# Side-chain changes in a minibinder for an FAD-binding PCMH-type domain-containing protein

Target sequence: MIKAWQKAQKRREPLLVIGEGSNVLFLEDFAGTVMVNSLKGIEVREEDDAWHLHVSSGENWHDLVSQTLEQGIPGLENLALIPGLVGSAPIQNIGAYGFELKQVCEYVDLLDLNTGEIDRMSSERCEFGYRESVFKHEFKVGYVIVGVGLRLNKQWSPLLNYGDLTKLDPQTVTPQQVFDAVCVMRR

Starting binder sequence: SFLNLPSVELTEERLYKILRILLENESDEEVDRIFDALVREAKKGGTIKVPVGEDNQTMFYVEKKKQ

This is the structural model for those sequences.
Amino acid sequence: MIKAWQKAQKRREPLLVIGEGSNVLFLEDFAGTVMVNSLKGIEVREEDDAWHLHVSSGENWHDLVSQTLEQGIPGLENLALIPGLVGSAPIQNIGAYGFELKQVCEYVDLLDLNTGEIDRMSSERCEFGYRESVFKHEFKVGYVIVGVGLRLNKQWSPLLNYGDLTKLDPQTVTPQQVFDAVCVMRR
Amino acid sequence: SFLNLPSVELTEERLYKILRILLENESDEEVDRIFDALVREAKKGGTIKVPVGEDNQTMFYVEKKKQ
Repeated sequence: MIKAWQKAQKRREPLLVIGEGSNVLFLEDFAGTVMVNSLKGIEVREEDDAWHLHVSSGENWHDLVSQTLEQGIPGLENLALIPGLVGSAPIQNIGAYGFELKQVCEYVDLLDLNTGEIDRMSSERCEFGYRESVFKHEFKVGYVIVGVGLRLNKQWSPLLNYGDLTKLDPQTVTPQQVFDAVCVMRR
Repeated sequence: SFLNLPSVELTEERLYKILRILLENESDEEVDRIFDALVREAKKGGTIKVPVGEDNQTMFYVEKKKQ
């Protein structure tokens, strides 16, 4: 990062840094300047029966899974170590070991680049299916996912129907043990 | 590469509105500075583009006219 910044200054090309860290691509003297935007933030609202999360699309997915578990908020364990950003998760309705994002997704905040307006799309309007959503089709070009809403039930029920998870005892297993087992299986 | 991705071209008004949304975690002064820098480069004969892709990464790109 520091070397890219110093290189840009020496070449007298515009350098624009957005968000945390610097991402710089220099194409040609007349091509232009590239910026990267990375939205960050995890907001938690606790209700009697559930935690409601609003997660900015630039958050790392696995970091979200790890951080919620550290805060005593289970529910995402089966999706540990899935690569990418939170904003990418709805596009293919990410899933692993019998669990899919749609089971906990309340909404997706979608920015229309032509109008600058945000539409809070309910989970139903996202038309989630196996590796499918409207974000692969109707809302692919000209739109950006900026936030994802999740509802995580306080009554935790482990999903243990796949692979080595079947060896865990559903009456005694903890969310951390599921997380650890998933991490072993995905590595 | 992101150069081959579809993109959206922005006016100054749309750019500012979108920057305020995408940079909500930055100070108002930093947003204003970034906006002014992008507009300044575009006025040198460029067009501000936002490439959009499957990874939902947002990038601002100023494409300059070749001489």

The target is an FAD-binding PCMH-type domain-containing protein, possibly just one domain of it, and the binder has 67 residues. The site consists mostly of strands and loops. The binder's first helix lies against target Leu111, Leu113 and the residues through Ile118. Its third strand runs by target Gly32, Thr33 and Met35, and the loop before that strand reaches target Val144 and Ile145.

Nothing here is measured: all structures and all effects on binding come from computation. Each step makes one substitution in the best design so far and is compared with that design.

1. Judge valine in place of binder Leu38: does predicted binding drop? Yes, it drops. Leu38, in the second helix, has no steady contact with the target, yet the valine variant cannot be placed reliably. The contacts do not explain this, though valine is shorter and generally less suited to a helix. Leucine stays.

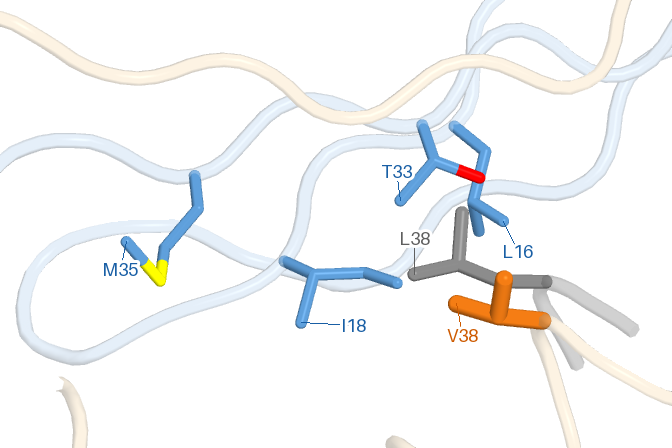
Valine in place of binder Leu38 near target Leu16, Ile18, Thr33 and Met35, with the old side chain gray, the new one orange and target residues blue. Here and below, any dashes link polar atoms that lie close in one sampled model; some don't hold up in repeat predictions, and the text doesn't count them.

2. How does histidine in place of binder Leu22 look for binding? Very poor; predicted binding deteriorates sharply. Leu22, in the first helix, rests against target Leu111, whereas the histidine variant finds no dependable position. A polar ring is probably a bad substitute in a contact between two leucines.

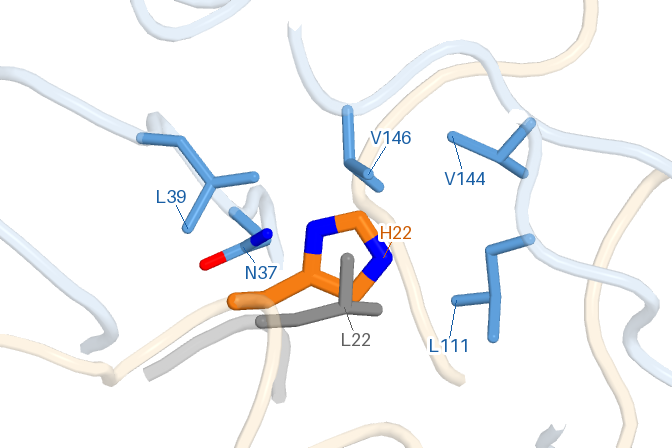
Histidine in place of binder Leu22, overlaid on the earlier pose near target Leu39, Leu111 and Val146.

3. If only gains in predicted binding count, does valine in place of binder Thr58 qualify? It qualifies; binding is expected to go up. Thr58, in the third strand, lies against target Val144. Valine keeps that contact and adds a backbone-to-backbone hydrogen bond with target Val36. Exchanging a hydroxyl for a methyl preserves the branched shape and plausibly suits the nonpolar neighbor, helping the strand settle. Val58 is carried forward.

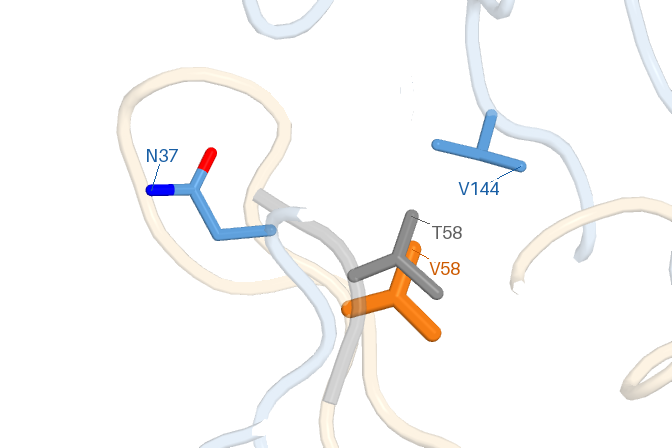
Valine in place of binder Thr58, with target Asn37 and Val144.

4. By the best estimate, does glutamine in place of binder Glu41 strengthen, weaken or preserve binding? It weakens it greatly, by this prediction. Glu41, in the second helix, makes no steady target contact at this stage, but with glutamine the binder's placement becomes uncertain. The charge may matter, although no contact shows how. Glutamate stays.

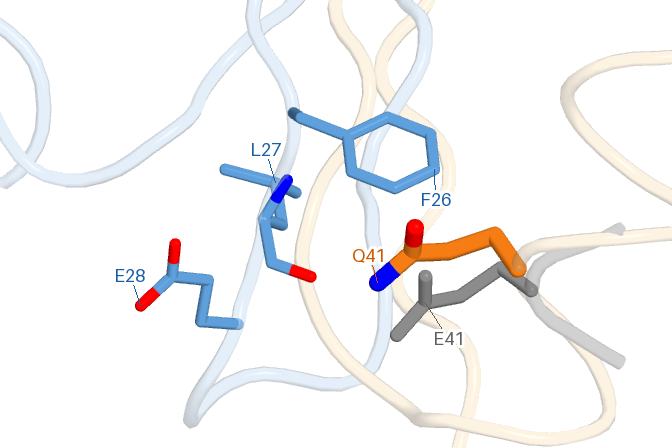
Glutamine in place of binder Glu41, overlaid on the earlier pose near target Phe26, Leu27 and Glu28.

5. Judge threonine in place of binder Met59: does predicted binding drop? Yes, steeply. Met59, in the third strand, nestles against target Thr33 and Met35, while the threonine variant yields no trustworthy complex. A polar side chain that branches beside the backbone may fit badly here, though this result alone cannot separate that from the loss of methionine.

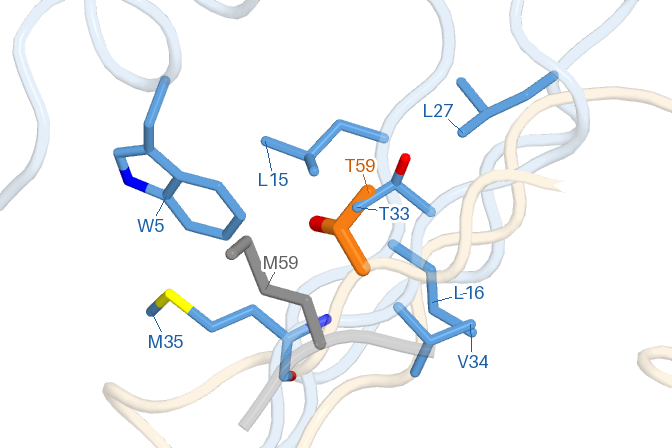
Threonine in place of binder Met59, overlaid on the earlier pose near target Thr33, Val34 and Met35.

6. How does isoleucine in place of binder Asn56 look for binding? Very poor, with a large predicted loss. Asn56, in the loop before the third strand, touches target Gly87 and Ile145 and hydrogen-bonds to the Ile145 backbone. The isoleucine variant has no reliable placement. Its side chain cannot form hydrogen bonds, so it probably removes a polar anchor.

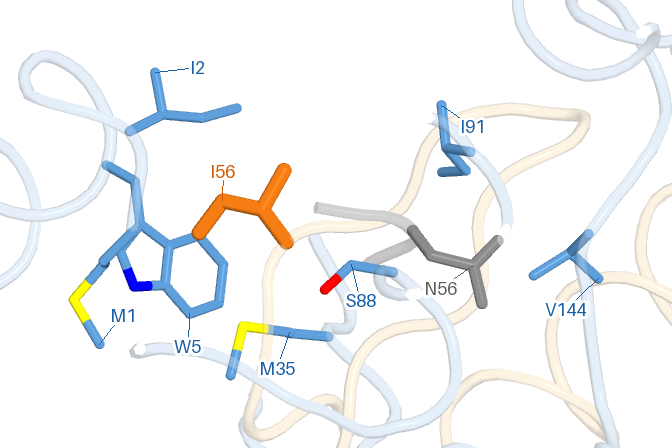
Isoleucine in place of binder Asn56, overlaid on the earlier pose near target Ser88, Ile91 and Val144.

7. With room only for improvements, does glycine in place of binder Met59 qualify? It does; predicted binding goes up. Methionine's packing against target Thr33 and Met35 gives way to a light brush with Thr33, Val34 and Met35, and binder Leu38 loses a contact with target Val34. Reduced contact does not explain a gain. Taken with the threonine result, it suggests that methionine is dispensable and that having no side chain may let the strands fit together where a branched one interferes. Gly59 joins Val58 in the best design so far.

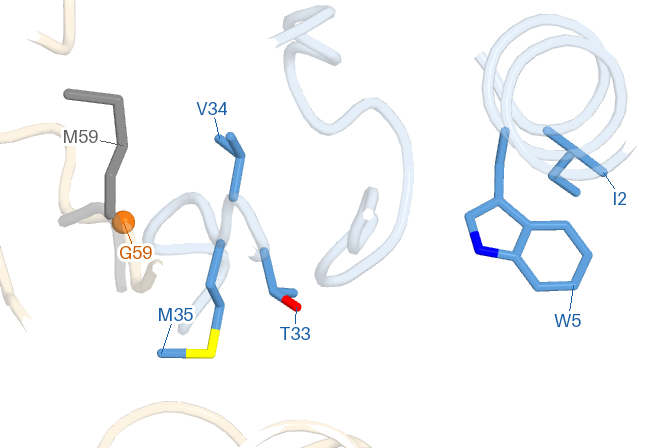
Glycine in place of binder Met59, with target Thr33, Val34 and Met35.

8. Is glutamate in place of binder Gln57 expected to strengthen, weaken or preserve binding? It weakens it severely, by this estimate. Gln57, a loop residue, has no steady target contact, and the glutamate variant cannot be positioned with confidence. A charge could be costly near a largely nonpolar surface, but the contacts leave the cause open.

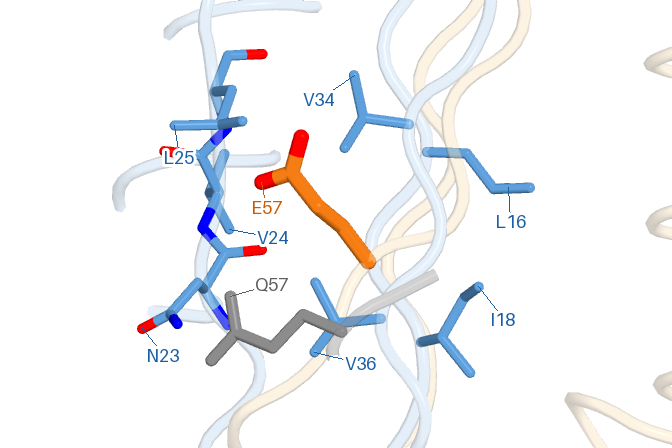
Glutamate in place of binder Gln57, overlaid on the earlier pose near target Leu16, Ile18, Val34 and Val36.

9. Judge alanine in place of binder Gly53: does predicted binding drop? No, it holds about steady. Neither residue makes a lasting contact with the target from this loop position. The added methyl seems to be tolerated without contributing, so glycine stays.

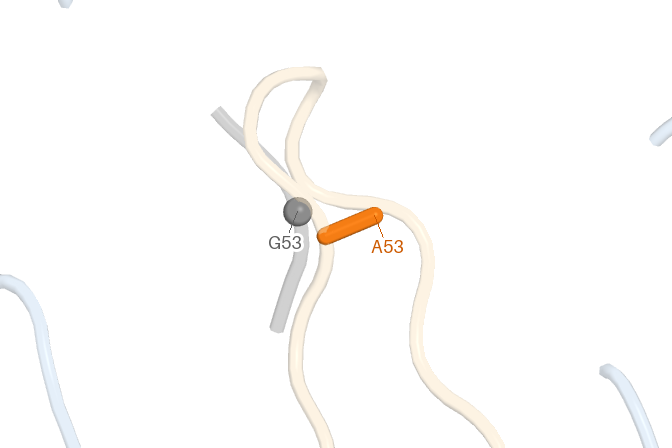
Alanine in place of binder Gly53, with no target residue near enough to be drawn.

10. How does glutamine in place of binder Asp55 look for binding? Unremarkable, with predicted binding essentially unchanged. This loop aspartate only grazes target Ser88, and the longer, neutral glutamine grazes both Ser88 and Ile91. Such glancing contacts apparently matter little, and aspartate is retained.

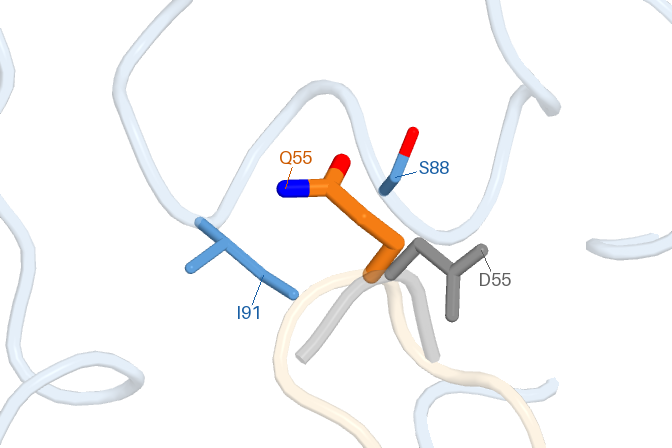
Glutamine in place of binder Asp55, with target Ser88 and Ile91.

11. If a variant must improve on the best design so far, does threonine in place of binder Ile18 qualify? It doesn't; predicted binding goes down. From the first helix, isoleucine presses against target Leu111 and Leu113, which threonine scarcely reaches. Binder Arg14 also loses its packing with target Thr115. The two leucines seem to need a larger, nonpolar partner.

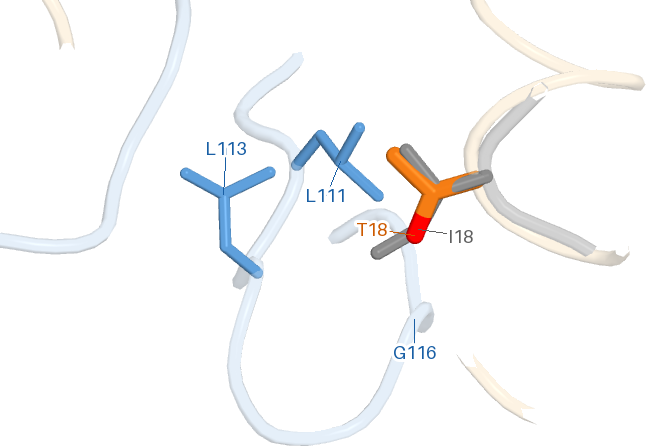
Threonine in place of binder Ile18, with target Leu111, Leu113 and Gly116.

12. Would glutamine in place of binder Val62 strengthen, weaken or preserve binding? It weakens it greatly, by the computed estimate. Val62, in the third strand, has no steady target contact in the best design so far, whereas glutamine makes a backbone-to-backbone hydrogen bond with target Ala31. That added bond leaves the loss unexplained. Valine's preference for strands may be supporting the binder's own fold.

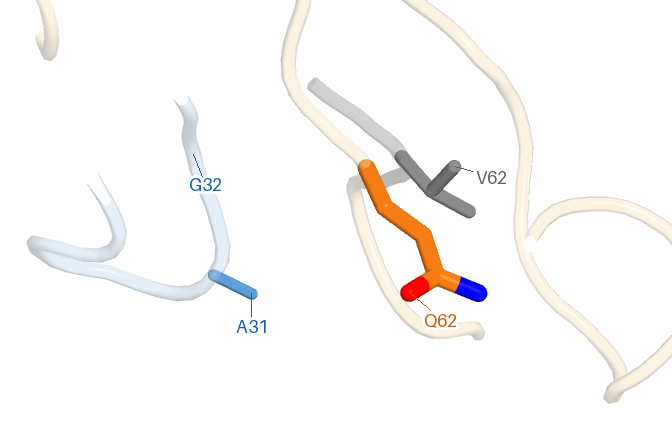
Glutamine in place of binder Val62, with target Ala31 and Gly32.

13. Judge tyrosine in place of binder Gln57: does predicted binding drop? Yes, it drops a long way. Glutamine has no steady target contact here, yet tyrosine, like glutamate, leaves the complex poorly defined. Charge alone cannot account for both results. The loop may depend on glutamine's particular size and neutral amide, though the contacts do not show it.

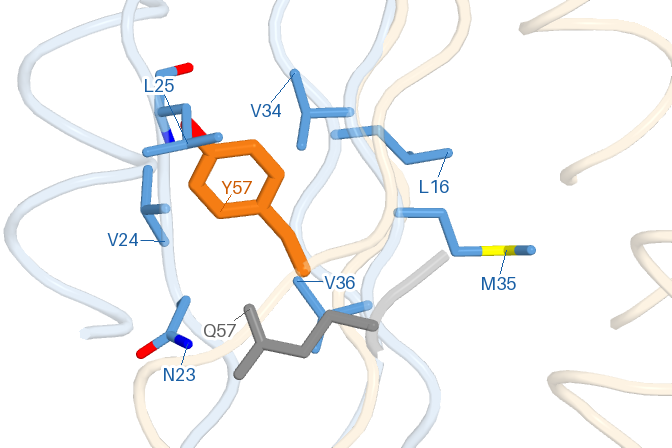
Tyrosine in place of binder Gln57, overlaid on the earlier pose near target Leu16, Val34, Met35 and Val36.

14. How does glutamate in place of binder Phe60 look for binding? Very poor; modelled binding falls heavily. Phe60, in the third strand, forms backbone hydrogen bonds with target Thr33 and Val34 and leans on Met35. With glutamate, no convincing arrangement emerges. Glutamate has the same backbone groups, so the likelier cause is the exchange of a large nonpolar ring for a charge.

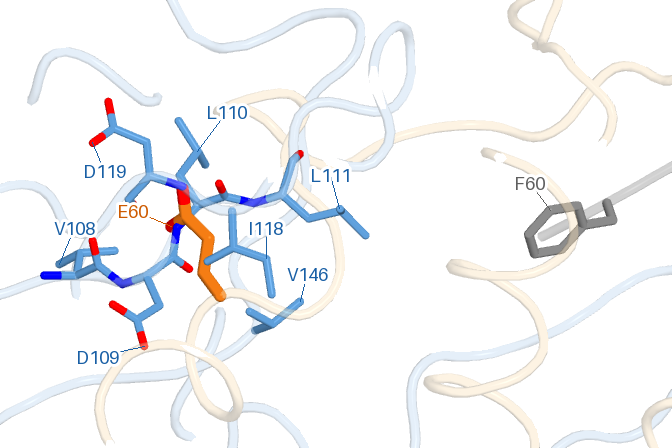
Glutamate in place of binder Phe60, overlaid on the earlier pose near target Leu111, Ile118 and Val146.

15. Where only better binders are kept, does isoleucine in place of binder Tyr61 qualify? It doesn't; binding is predicted to go down. Tyr61, in the third strand, covers target Gly32 and Thr33 and shares a backbone hydrogen bond with Thr33. Isoleucine touches Phe30 and Thr33 but loses that bond. Binder Phe60 gains contact with target Val34, and binder Val62 with target Ala31, without making up the difference. The flat ring may seat the strand better.

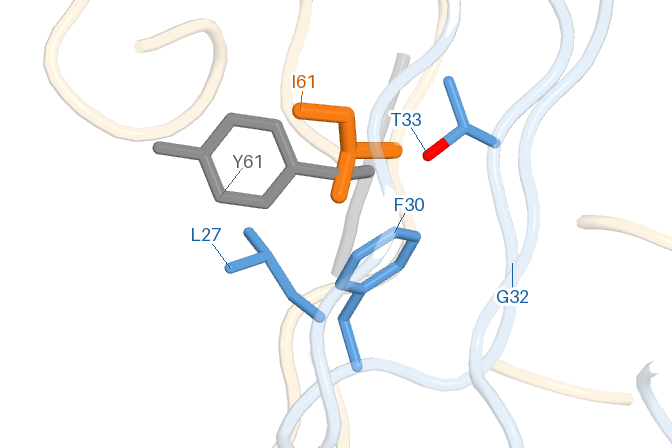
Isoleucine in place of binder Tyr61, with target Phe30, Gly32 and Thr33.

16. Is valine in place of binder Leu23 likely to strengthen, weaken or preserve binding? It weakens it, by this prediction. Leu23, at the end of the first helix, meets target Met35, while valine meets Val36 instead. Both contacts are nonpolar, so valine's shorter reach or poorer fit to a helix may be responsible. Leucine stays.

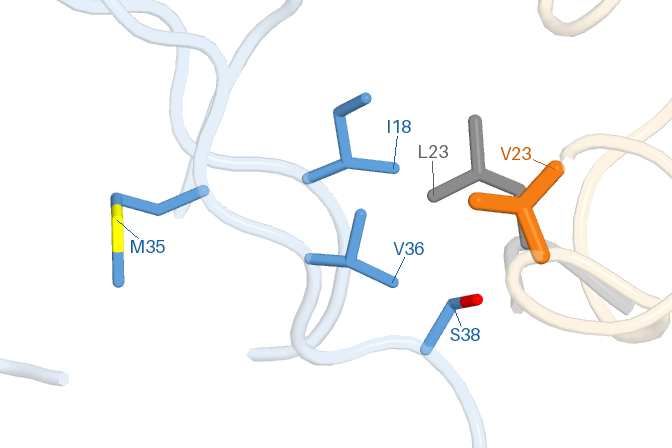
Valine in place of binder Leu23, with target Ile18, Met35, Val36 and Ser38.

17. Judge methionine in place of binder Leu23: does predicted binding drop? No, it climbs. The contact again shifts from target Met35 to Val36, and binder Ile34 gains packing against target Val34. Since valine also reaches Val36, that shift alone cannot be the reason. A long, flexible side chain that suits a helix probably fills the space better. Met23 is kept.

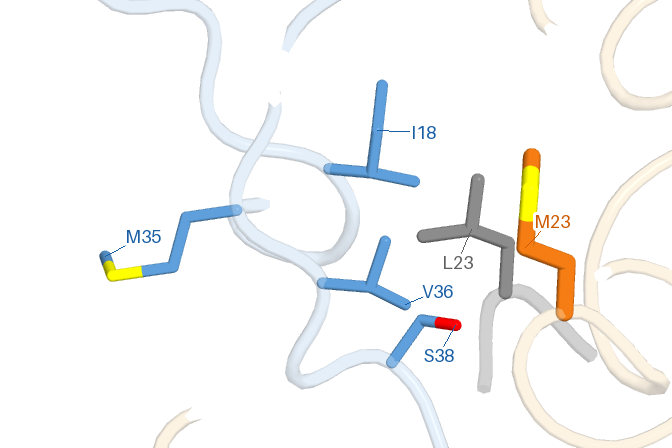
Methionine in place of binder Leu23, with target Ile18, Met35, Val36 and Ser38.

The best design overall carries Met23, Val58 and Gly59. Its predicted binding is far better than that of the starting design, and its interface is modelled with confidence.

Final binder sequence: SFLNLPSVELTEERLYKILRILMENESDEEVDRIFDALVREAKKGGTIKVPVGEDNQVGFYVEKKKQ

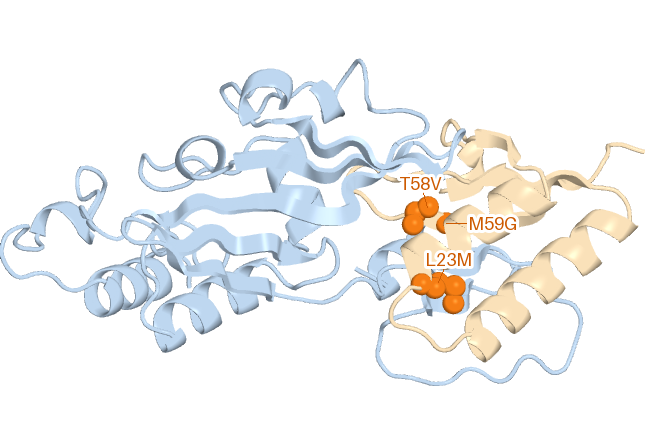
The final complex, with the target pale blue, the binder pale orange and the side chains that differ from the start as orange spheres.

The predictions favor a binder with substantial nonpolar side chains along its first helix: isoleucine at position 18 and leucine at 22 against target Leu111, with Ile18 also reaching Leu113, and methionine at 23 against target Val36. Binder Arg14 and Lys17 add polar contacts with target Asn114, Thr115 and Glu117, although no step tests them.

They also favor a third strand that pairs with the target's backbone at Val34 and Val36, with valine at binder position 58, glycine at 59, aromatic rings at 60 and 61, and valine at 62. Just before it, Asn56 supplies a hydrogen bond to the backbone of target Ile145. Binder positions 53 and 55 tolerate the modest changes tried.

The predictions weigh against polar side chains at binder positions 18, 22 and 60, short branched ones at 23 and 59, and isoleucine at 56 or 61. They also favor keeping binder Leu38, Glu41 and Gln57, which are sensitive to substitution despite having no steady target contact when tested. In the final model, Glu41 does touch target Phe30 and Ala31, and Gln57 touches target Met35.